Substitutions in a minibinder against a PDZ domain-containing protein

The target was a PDZ domain-containing protein from an Acidobacteriota bacterium.

Target sequence: MLTTGYVRHLWLGVGSTVNLADFPDLANALRLGTDRGLMIIETYQNSPASRAGLRGATDVVRVGRRRLPVGGDVILEFQGKAINSAQELASEIDHYKAGDKVTVTVLRGNRKIDIPVTLEEAPRQ

Starting binder sequence: QFFSNYSWRIMVAILDFKFRENYKGSEEEAEKIFDDLVKKVKKKKGSIEEKYKLFEKELKLVLQ

The two are predicted to dock like this:
């Protein structure tokens, strides 16, 4: 898929995420109401995520010898389906088309909210 | 293609997280390498975006 013409690829414009299942003490330390989900670290400018108001990291904590960016929205569901990995999210997005309106359910602070997002083709470069 | 505006502190944490996902050495080695780079890049002149890009470049060299 490298350079042999154009490749259609849908996206939310969510960059890296912290999978909370990989950091079992983090949810407790942050007093989150979940022990699972994808905590958003970053969103790309001019993306479905940024237009929909999905939020990336707002703070930093140390866990052992690592800095973890925290405080972003935690993705819990996509179109009502539980999301437990970045790969699962990407797989679910592939069932849709550019222009489709989808619902991303996130934990923001202590509130579970549904955020409408319009999917787009990912930029080529 | 650039992410939303973040402070230096947040951007450093993002880079640290991404580095740790790819670095194959010990956590102690990763911490030392990364913290030394933070000091090096922090001293450079430039915008937060310019420093982030420089930092990314330096981390790529370490990961090769």
């Amino acid at each position: 898929m490298l350079t042999t013409g154009y490749v259609r690829h849908l996206w939310l414009g969510v960059g890296s995420t912290v999978n909370l299942a990989d950091f079992p003490d983090l949810a407790n330390a942050l007093r989150l109401g979940t022990d699972r989900g994808l905590m958003i670290i970053e969103t790309y400018q001019n993306s479905p995520a940024s237009r929909a108001g999905l939020r990336g990291a707002t703070d930093v904590v140390r866990v052992g010898r690592r800095r973890l960016p925290v405080g972003g929205d935690v993705i819990l569901e996509f179109q009502g389906k539980a999301i437990n990995s970045a790969q699962e999210l990407a797989s679910e997005i592939d069932h849709y088309k550019a222009g489709d309106k989808v619902t991303v359910t996130v934990l923001r602070g202590n509130r579970k909210i549904d955020i409408p997002v319009t999917l787009e083709e990912a930029p080529r470069q | 293609q650039f992410f939303s505006n973040y402070s230096w502190r947040i951007m450093v944490a993002i880079l640290d997280f991404k580095f740790r996902e790819n670095y194959k050495g010990s956590e102690e080695e990763a911490e030392k390498i990364f913290d030394d780079l933070v000091k090096k890049v922090k001293k450079k002149k430039g915008s937060i975006e310019e420093k982030y890009k420089l930092f990314e470049k330096e981390l790529k060299l370490v990961l090769q």

Every structure and every effect on binding described here came from computation, not from an experiment.

Step 1. The binder variant with serine in place of Arg9, glutamate in place of Asp16 and aspartate in place of Glu28 was predicted to lower affinity. Arg9, on the first helix, had formed a salt bridge with target Asp59, and had both packed against target Val60 and hydrogen-bonded to its backbone. Serine scarcely reached that valine. Glu16 kept the contacts with target Arg67, and Asp28 gained a salt bridge to target Arg65. Position 9 was thus the likeliest cause, though it was not isolated. The starting design remained the incumbent.

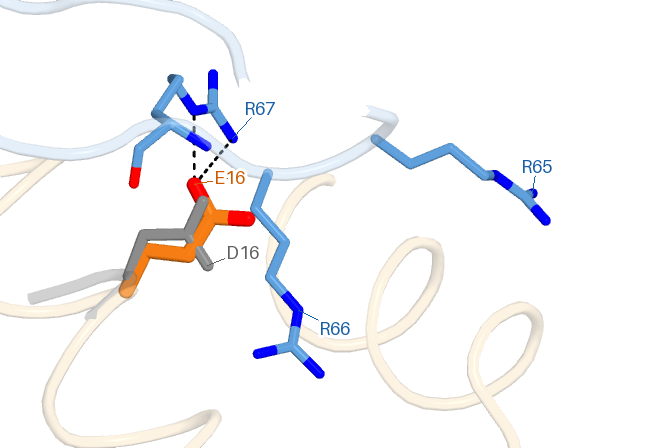
Glutamate (orange) in place of binder Asp16 (gray), with target Arg65, Arg66 and Arg67 in blue. Only one of the repeated predictions is pictured each time, with dashes for its possible hydrogen bonds; the text follows the consensus of the predictions, so the two can differ.

Step 2. With phenylalanine in place of Asn5, tyrosine in place of Arg9 and glutamate in place of Asp16, predicted affinity fell far below the incumbent's. The binder docked differently: Tyr9 lay against target Arg67 and Leu68 instead of Asp59 and Val60, while Glu16 paired with target Arg65 and Arg66. Phe5 found no lasting partner. Losing the arginine's anchorage may have allowed the rearrangement, and none of the three was kept.

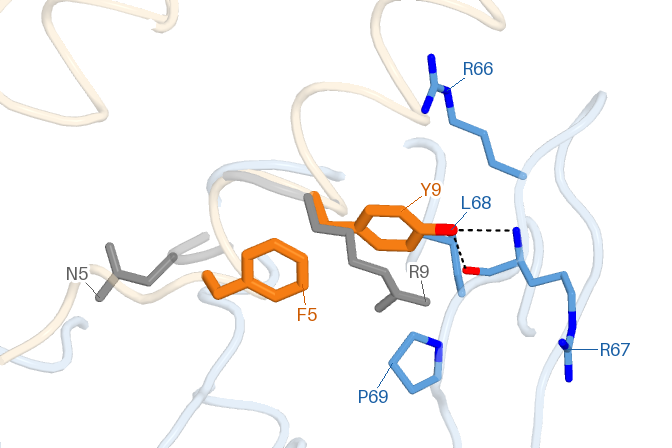
Tyrosine in place of Arg9 and phenylalanine in place of Asn5, with the old binder laid onto the new pose and target Arg66, Arg67, Leu68 and Pro69 drawn.

Step 3. Per the model, glutamine in place of Ser4 probably left recognition of the target intact. In the binder's N-terminal loop, serine had only grazed target Thr43 and Gln45, whereas glutamine hydrogen-bonded to Thr43. Such a bond competes with water, which may be why it added little. The incumbent stood.

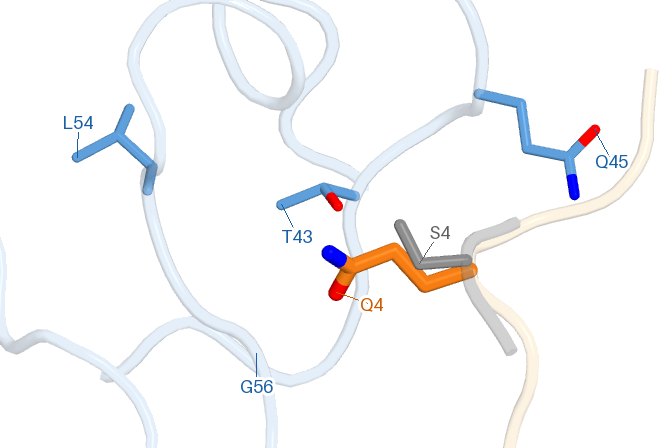
Glutamine in place of binder Ser4, with target Thr43, Gln45, Leu54 and Gly56.

Step 4. The predicted effect of tyrosine in place of Ala13 on binding was detrimental. This first-helix alanine had fitted against target Val60 and Pro69. Tyrosine kept Val60 but exchanged Pro69 for Arg67, while binder Ile14 also lost Pro69 and binder Arg9 lost its backbone hydrogen bond to Val60. The ring was probably too bulky to let the helix sit closely, and alanine stayed.

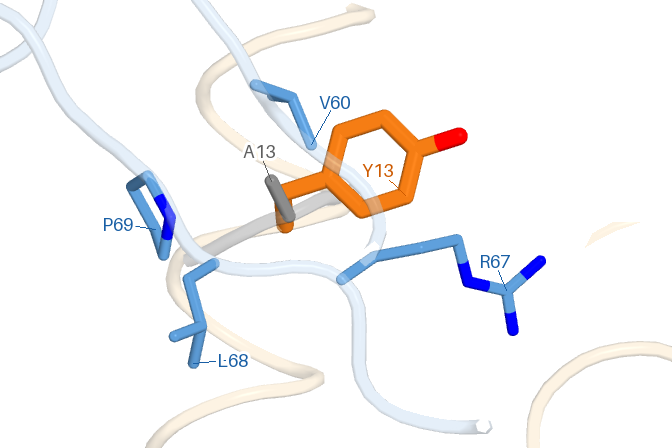
Tyrosine in place of binder Ala13, with target Val60, Arg67, Leu68 and Pro69.

Step 5. If tyrosine were put in place of Glu27, the model indicated, binding would probably be untouched. The glutamate, on the second helix, had rested against target Arg65, while tyrosine made no consistent contact. Hydrogen bonds from binder Asp16 and Arg20 to the target backbone also lapsed, suggesting that these contacts were dispensable. The substitution was not adopted.

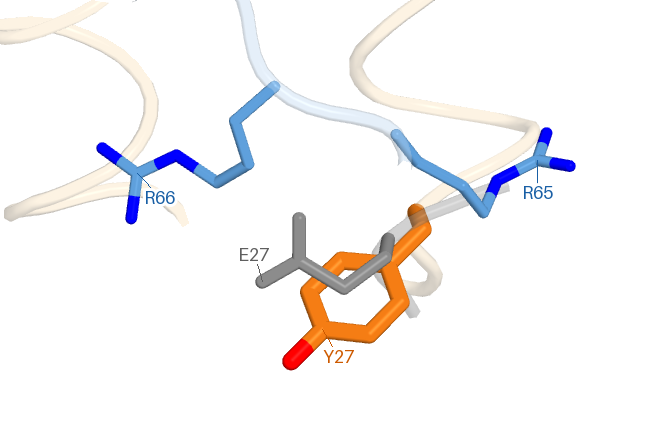
Tyrosine in place of binder Glu27, with target Arg65 and Arg66.

Step 6. The variant with aspartate in place of Glu28 was predicted to preserve affinity. On the second helix, simple packing against target Arg65 became a salt bridge, but binder Glu31 lost its bridge to target Arg62, so gain and loss may have cancelled. The incumbent was unchanged, and the decline in step 1 now pointed more toward that step's other two substitutions.

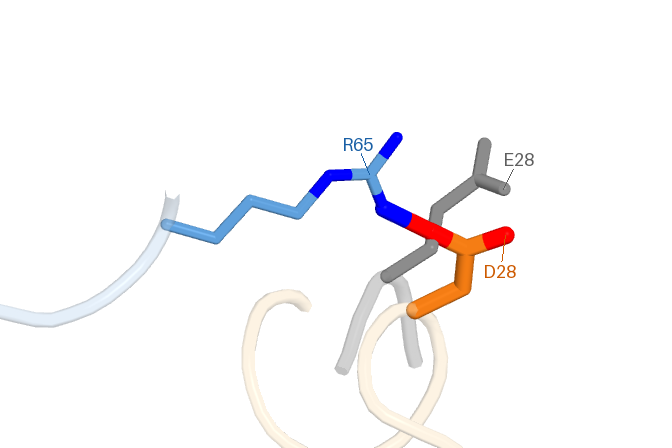
Aspartate in place of binder Glu28, with target Arg65.

Step 7. With tryptophan in place of Tyr6, glutamine in place of Asp16 and tyrosine in place of Glu27, predicted affinity was greatly diminished versus the incumbent. Tyr6 had hydrogen-bonded to the backbone of target Ile41 and touched Glu42 and Gly56, and binder Asp16 had paired with target Arg67. The variant could not be placed reliably, so no new contacts explained the loss. Tyr27 had been tolerated alone, leaving suspicion on the other two or the combination. All were discarded.

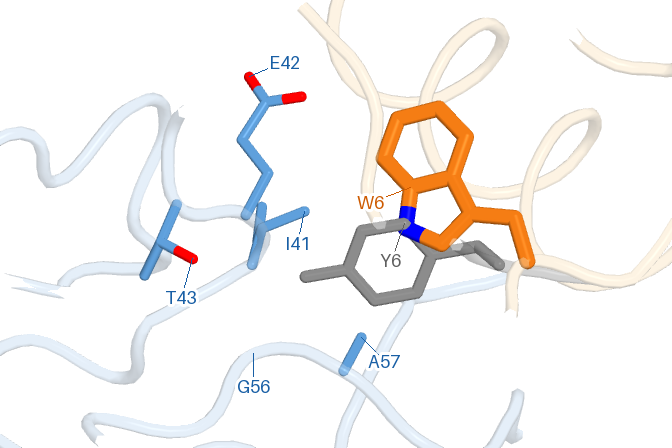
Tryptophan in place of binder Tyr6, with target Ile41, Glu42, Thr43, Gly56 and Ala57.

Step 8. Per the model, isoleucine in place of Phe3, glutamine in place of Arg9 and aspartate in place of Glu31 probably impaired recognition severely. Phe3 had only skimmed the target, but Arg9 had bridged to target Asp59, and binder Glu31 to target Arg62 and Arg65. Disturbing charge pairs on both helices may have been too much, although no trustworthy binding geometry emerged to show it. The incumbent held.

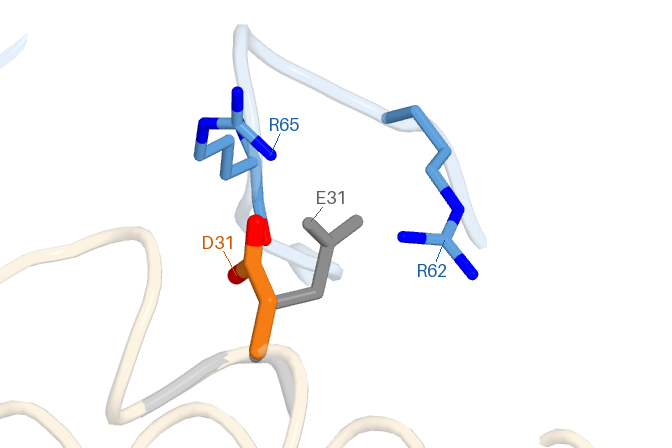
Aspartate in place of binder Glu31, with the variant laid onto the earlier design's pose and target Arg62 and Arg65 drawn.

Step 9. The computed effect of proline in place of Phe3 on binding was neutral. Both residues merely brushed the target around Thr43, Tyr44 and Gln45. Since a large aromatic could give way to a small, backbone-constraining residue, this loop position apparently contributed little in the incumbent. Phenylalanine was retained.

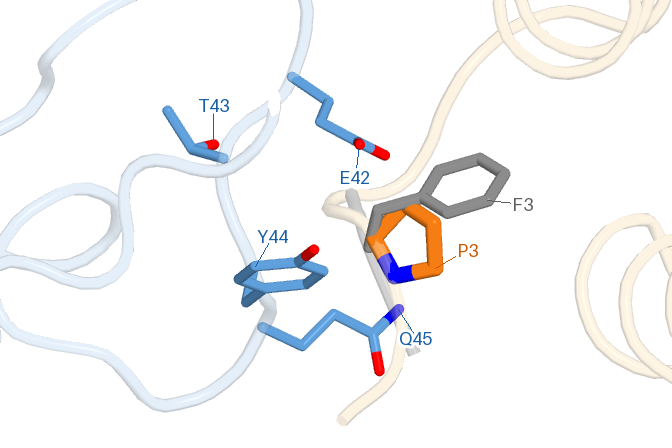
Proline in place of binder Phe3, with target Glu42, Thr43, Tyr44 and Gln45.

Step 10. Were lysine put in place of Arg9, modelled binding would probably be unchanged. Lysine still lay against target Val60, but made neither the hydrogen bond to its backbone nor the salt bridge with target Asp59. Those polar contacts therefore seemed optional, provided a long, positively charged side chain covered the valine, as serine and tyrosine had not. Arginine stayed in the incumbent.

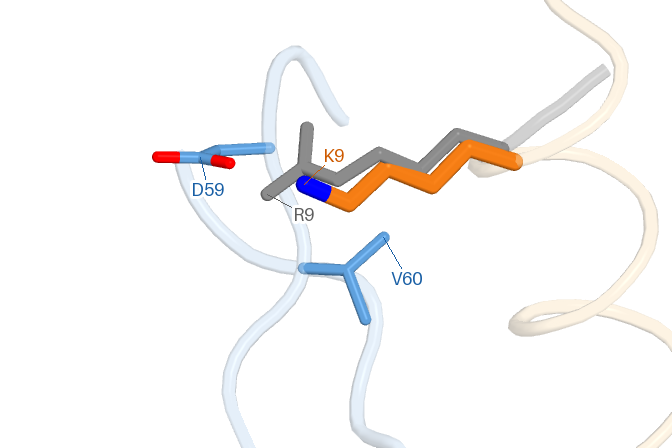
Lysine in place of binder Arg9, with target Asp59 and Val60.

Step 11. The variant with phenylalanine in place of Tyr6, threonine in place of Val12 and valine in place of Phe17 was predicted to lower affinity sharply. Phe17, on the first helix, had filled a largely hydrophobic site formed by target Thr17, Val18, Phe23, Ile41 and Leu68, and valine hardly reached its rim. Binder positions 6 and 12 also lost their contacts. The emptied site was the most plausible cause, though the three substitutions were not separated. None went forward.

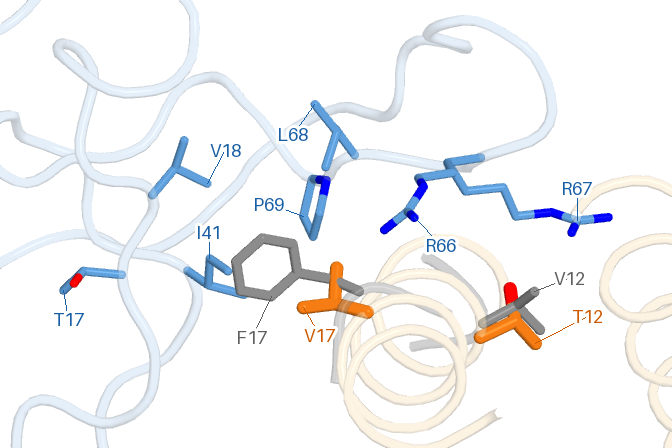
Valine in place of binder Phe17 and threonine in place of Val12, with target residues including Val18, Ile41, Arg67 and Leu68.

Step 12. With glutamine in place of Ser4, leucine in place of Tyr6 and valine in place of Ile10, predicted affinity improved over the incumbent. On the first helix, Val10 covered target Ala57, Thr58 and Asp59 just as isoleucine had. Neither Gln4 nor Leu6 held a steady contact, and binder Arg9, Asp16 and Arg20 lost their hydrogen bonds to the target backbone, so the contacts did not explain the gain. Gln4 alone had been neutral, and the other two were not isolated. All three entered the new incumbent.

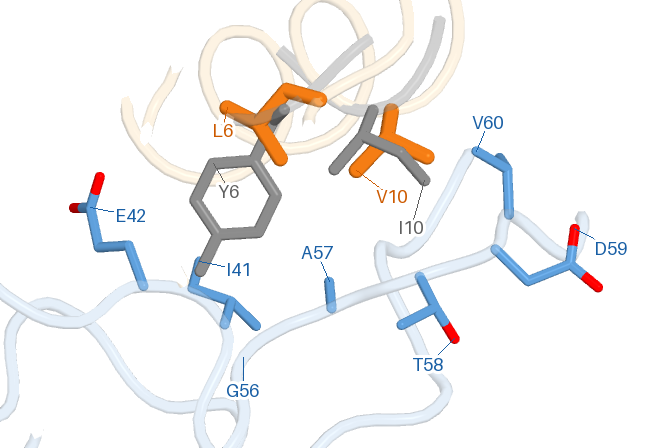
Valine in place of binder Ile10 and leucine in place of Tyr6, with target Ile41, Glu42 and Gly56 through Val60.

Step 13. Per the model, histidine in place of Lys18 probably impaired recognition of the target. The first-helix lysine had touched target Ser16 and formed a salt bridge with target Glu42. Histidine instead hydrogen-bonded to target Asp25, the binder shifted, and its Phe17 lost contact with target Phe23. A shorter, mostly uncharged side chain presumably could not hold the helix beside the glutamate. Lysine was kept.

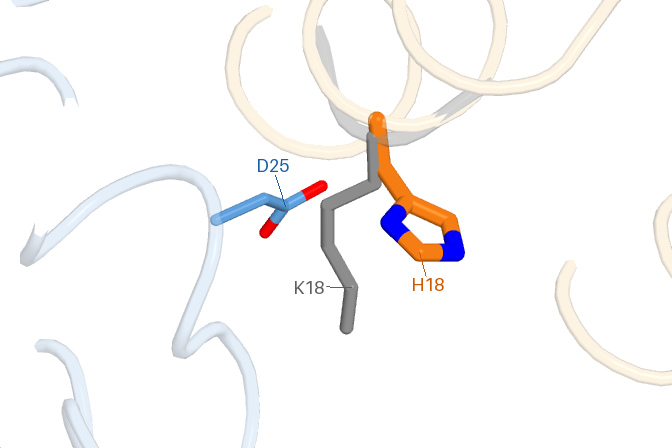
Histidine in place of Lys18, with the old binder laid onto the new pose and target Asp25 drawn.

Step 14. The predicted effect of tyrosine in place of Phe2, leucine in place of Phe17 and aspartate in place of Glu31 was strongly detrimental. Leu17 kept target Leu68 and Pro69 but no longer reached Val18, Phe23 or Ile41, and the bridge from binder Lys18 to target Glu42 broke. Tyr2 gained a backbone hydrogen bond with target Gln45, and Asp31 still paired with target Arg65. As in step 11, a smaller residue at position 17 was the chief suspect. The incumbent remained.

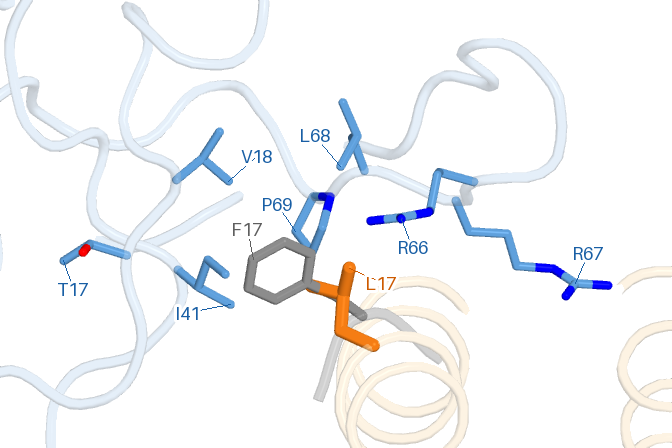
Leucine in place of binder Phe17, with target residues including Val18, Ile41, Leu68 and Pro69.

Step 15. If leucine were put in place of Phe2, binding would be expected to stay about the same. Phenylalanine had made only glancing contact with target Tyr44 and Gln45, and leucine did likewise with Gln45. Like its neighbours at positions 3 and 4, this loop residue appeared tolerant of change. The substitution was not carried forward.

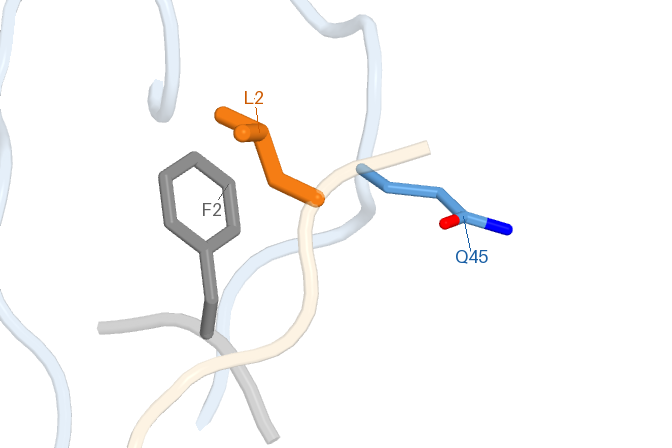
Leucine in place of Phe2, with the old binder laid onto the new pose and target Gln45 drawn.

Step 16. The variant with phenylalanine in place of both Leu6 and Val10, and methionine in place of Phe34, was predicted to lower affinity greatly. Phe10 kept valine's partners and added target Val60, yet binder Ile14 lost target Pro69, and binder Lys18 and Glu21 lost their bridges to target Glu42 and Arg66, respectively. Met34 nearly let go of target Arg67, and position 6 stayed disengaged. Bulk at position 10 may have levered the helix away, though it was not tested alone. The set was dropped.

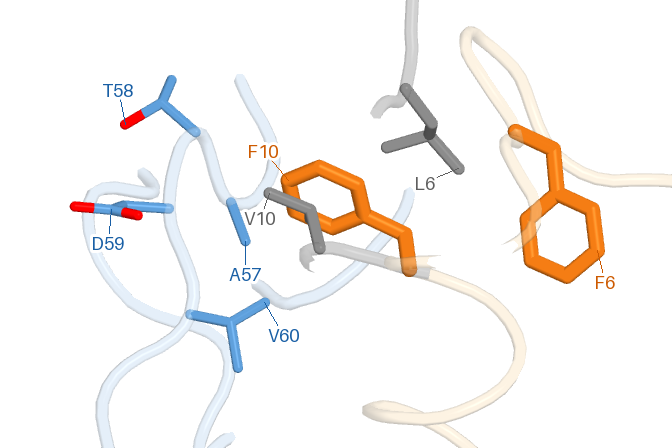
Phenylalanine in place of binder Val10 and Leu6, with target Ala57, Thr58, Asp59 and Val60.

Step 17. With proline in place of Glu21, predicted affinity was much diminished versus the incumbent. The glutamate had formed a salt bridge with target Arg66, and the variant had no dependable placement. Proline removed that charge and also lacks the backbone hydrogen that a helix needs, so it may have distorted the first helix one turn beyond Phe17. The two effects could not be told apart, and glutamate stayed.

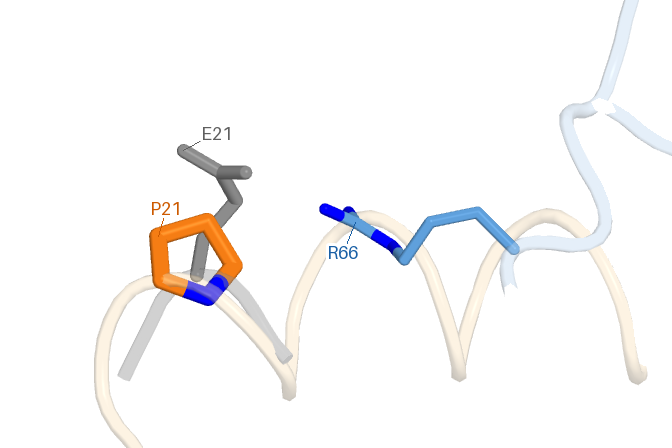
Proline in place of binder Glu21, with the variant laid onto the earlier design's pose and target Arg66 drawn.

Step 18. Per the model, glutamine in place of Asp35 probably enhanced recognition of the target. The second-helix aspartate had bridged to target Arg67, whereas glutamine had no regular partner. The binder shifted, its Val12 and Phe34 leaving target Arg67 and its Glu31 losing the bridge to Arg65. Meanwhile binder Phe2, Phe3 and Ile14 gained packing against target Glu42, Gln45 and Ala57, respectively. Releasing the charge pair may have let the binder settle toward that side of the site. This variant became the incumbent.

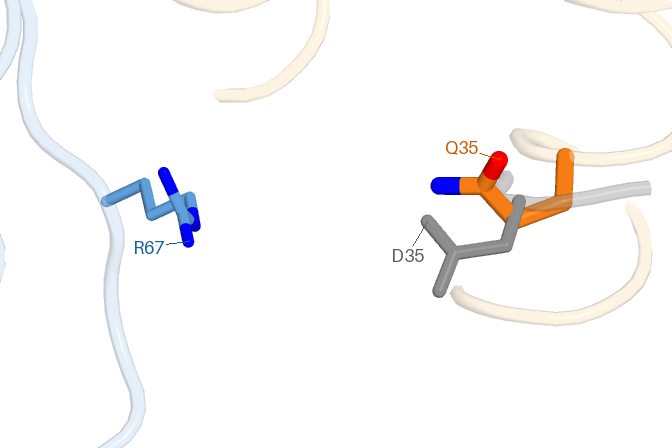
Glutamine in place of binder Asp35, with target Arg67.

The best design overall was that of step 18, carrying Gln4, Leu6, Val10 and Gln35. It was predicted to bind far better than the starting design, and its interface was modelled with confidence.

Final binder sequence: QFFQNLSWRVMVAILDFKFRENYKGSEEEAEKIFQDLVKKVKKKKGSIEEKYKLFEKELKLVLQ

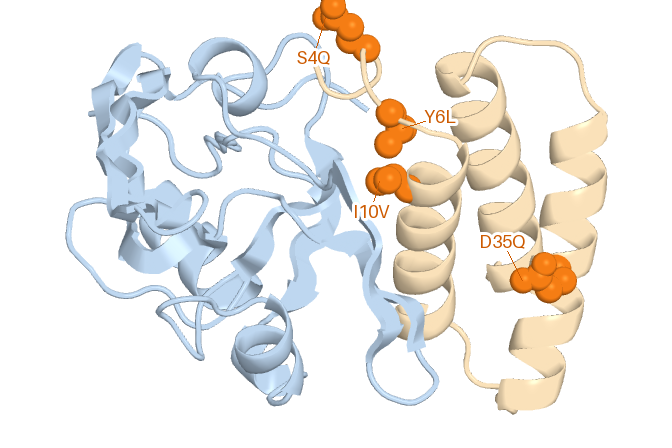
The whole final complex, with the target pale blue, the binder pale orange and the side chains that differ from the start as orange spheres.

The predictions favored a binder whose first helix carried the interface. They preferred phenylalanine at position 17, against target Val18, Phe23, Ile41, Leu68 and Pro69, with hydrophobic Ile14 beside it. They favored a small residue at 13, facing target Val60 and Pro69, and a compact aliphatic one at 10, over target Ala57 to Asp59. Long, positive side chains flanked this core: arginine or lysine at 9 across target Val60, and lysine at 18 paired with target Glu42. Binder positions 2 to 4, 27 and 28 tolerated the single substitutions tried, and neutral glutamine was preferred to aspartate at 35, so pairing every target arginine with an acid seemed unnecessary.

The predictions argued against tyrosine at 13, histidine at 18 and proline at 21, each tested alone. On the weaker evidence of combined substitutions, they also argued against a smaller aliphatic residue at 17, an aromatic ring at 10 and an uncharged residue at 9.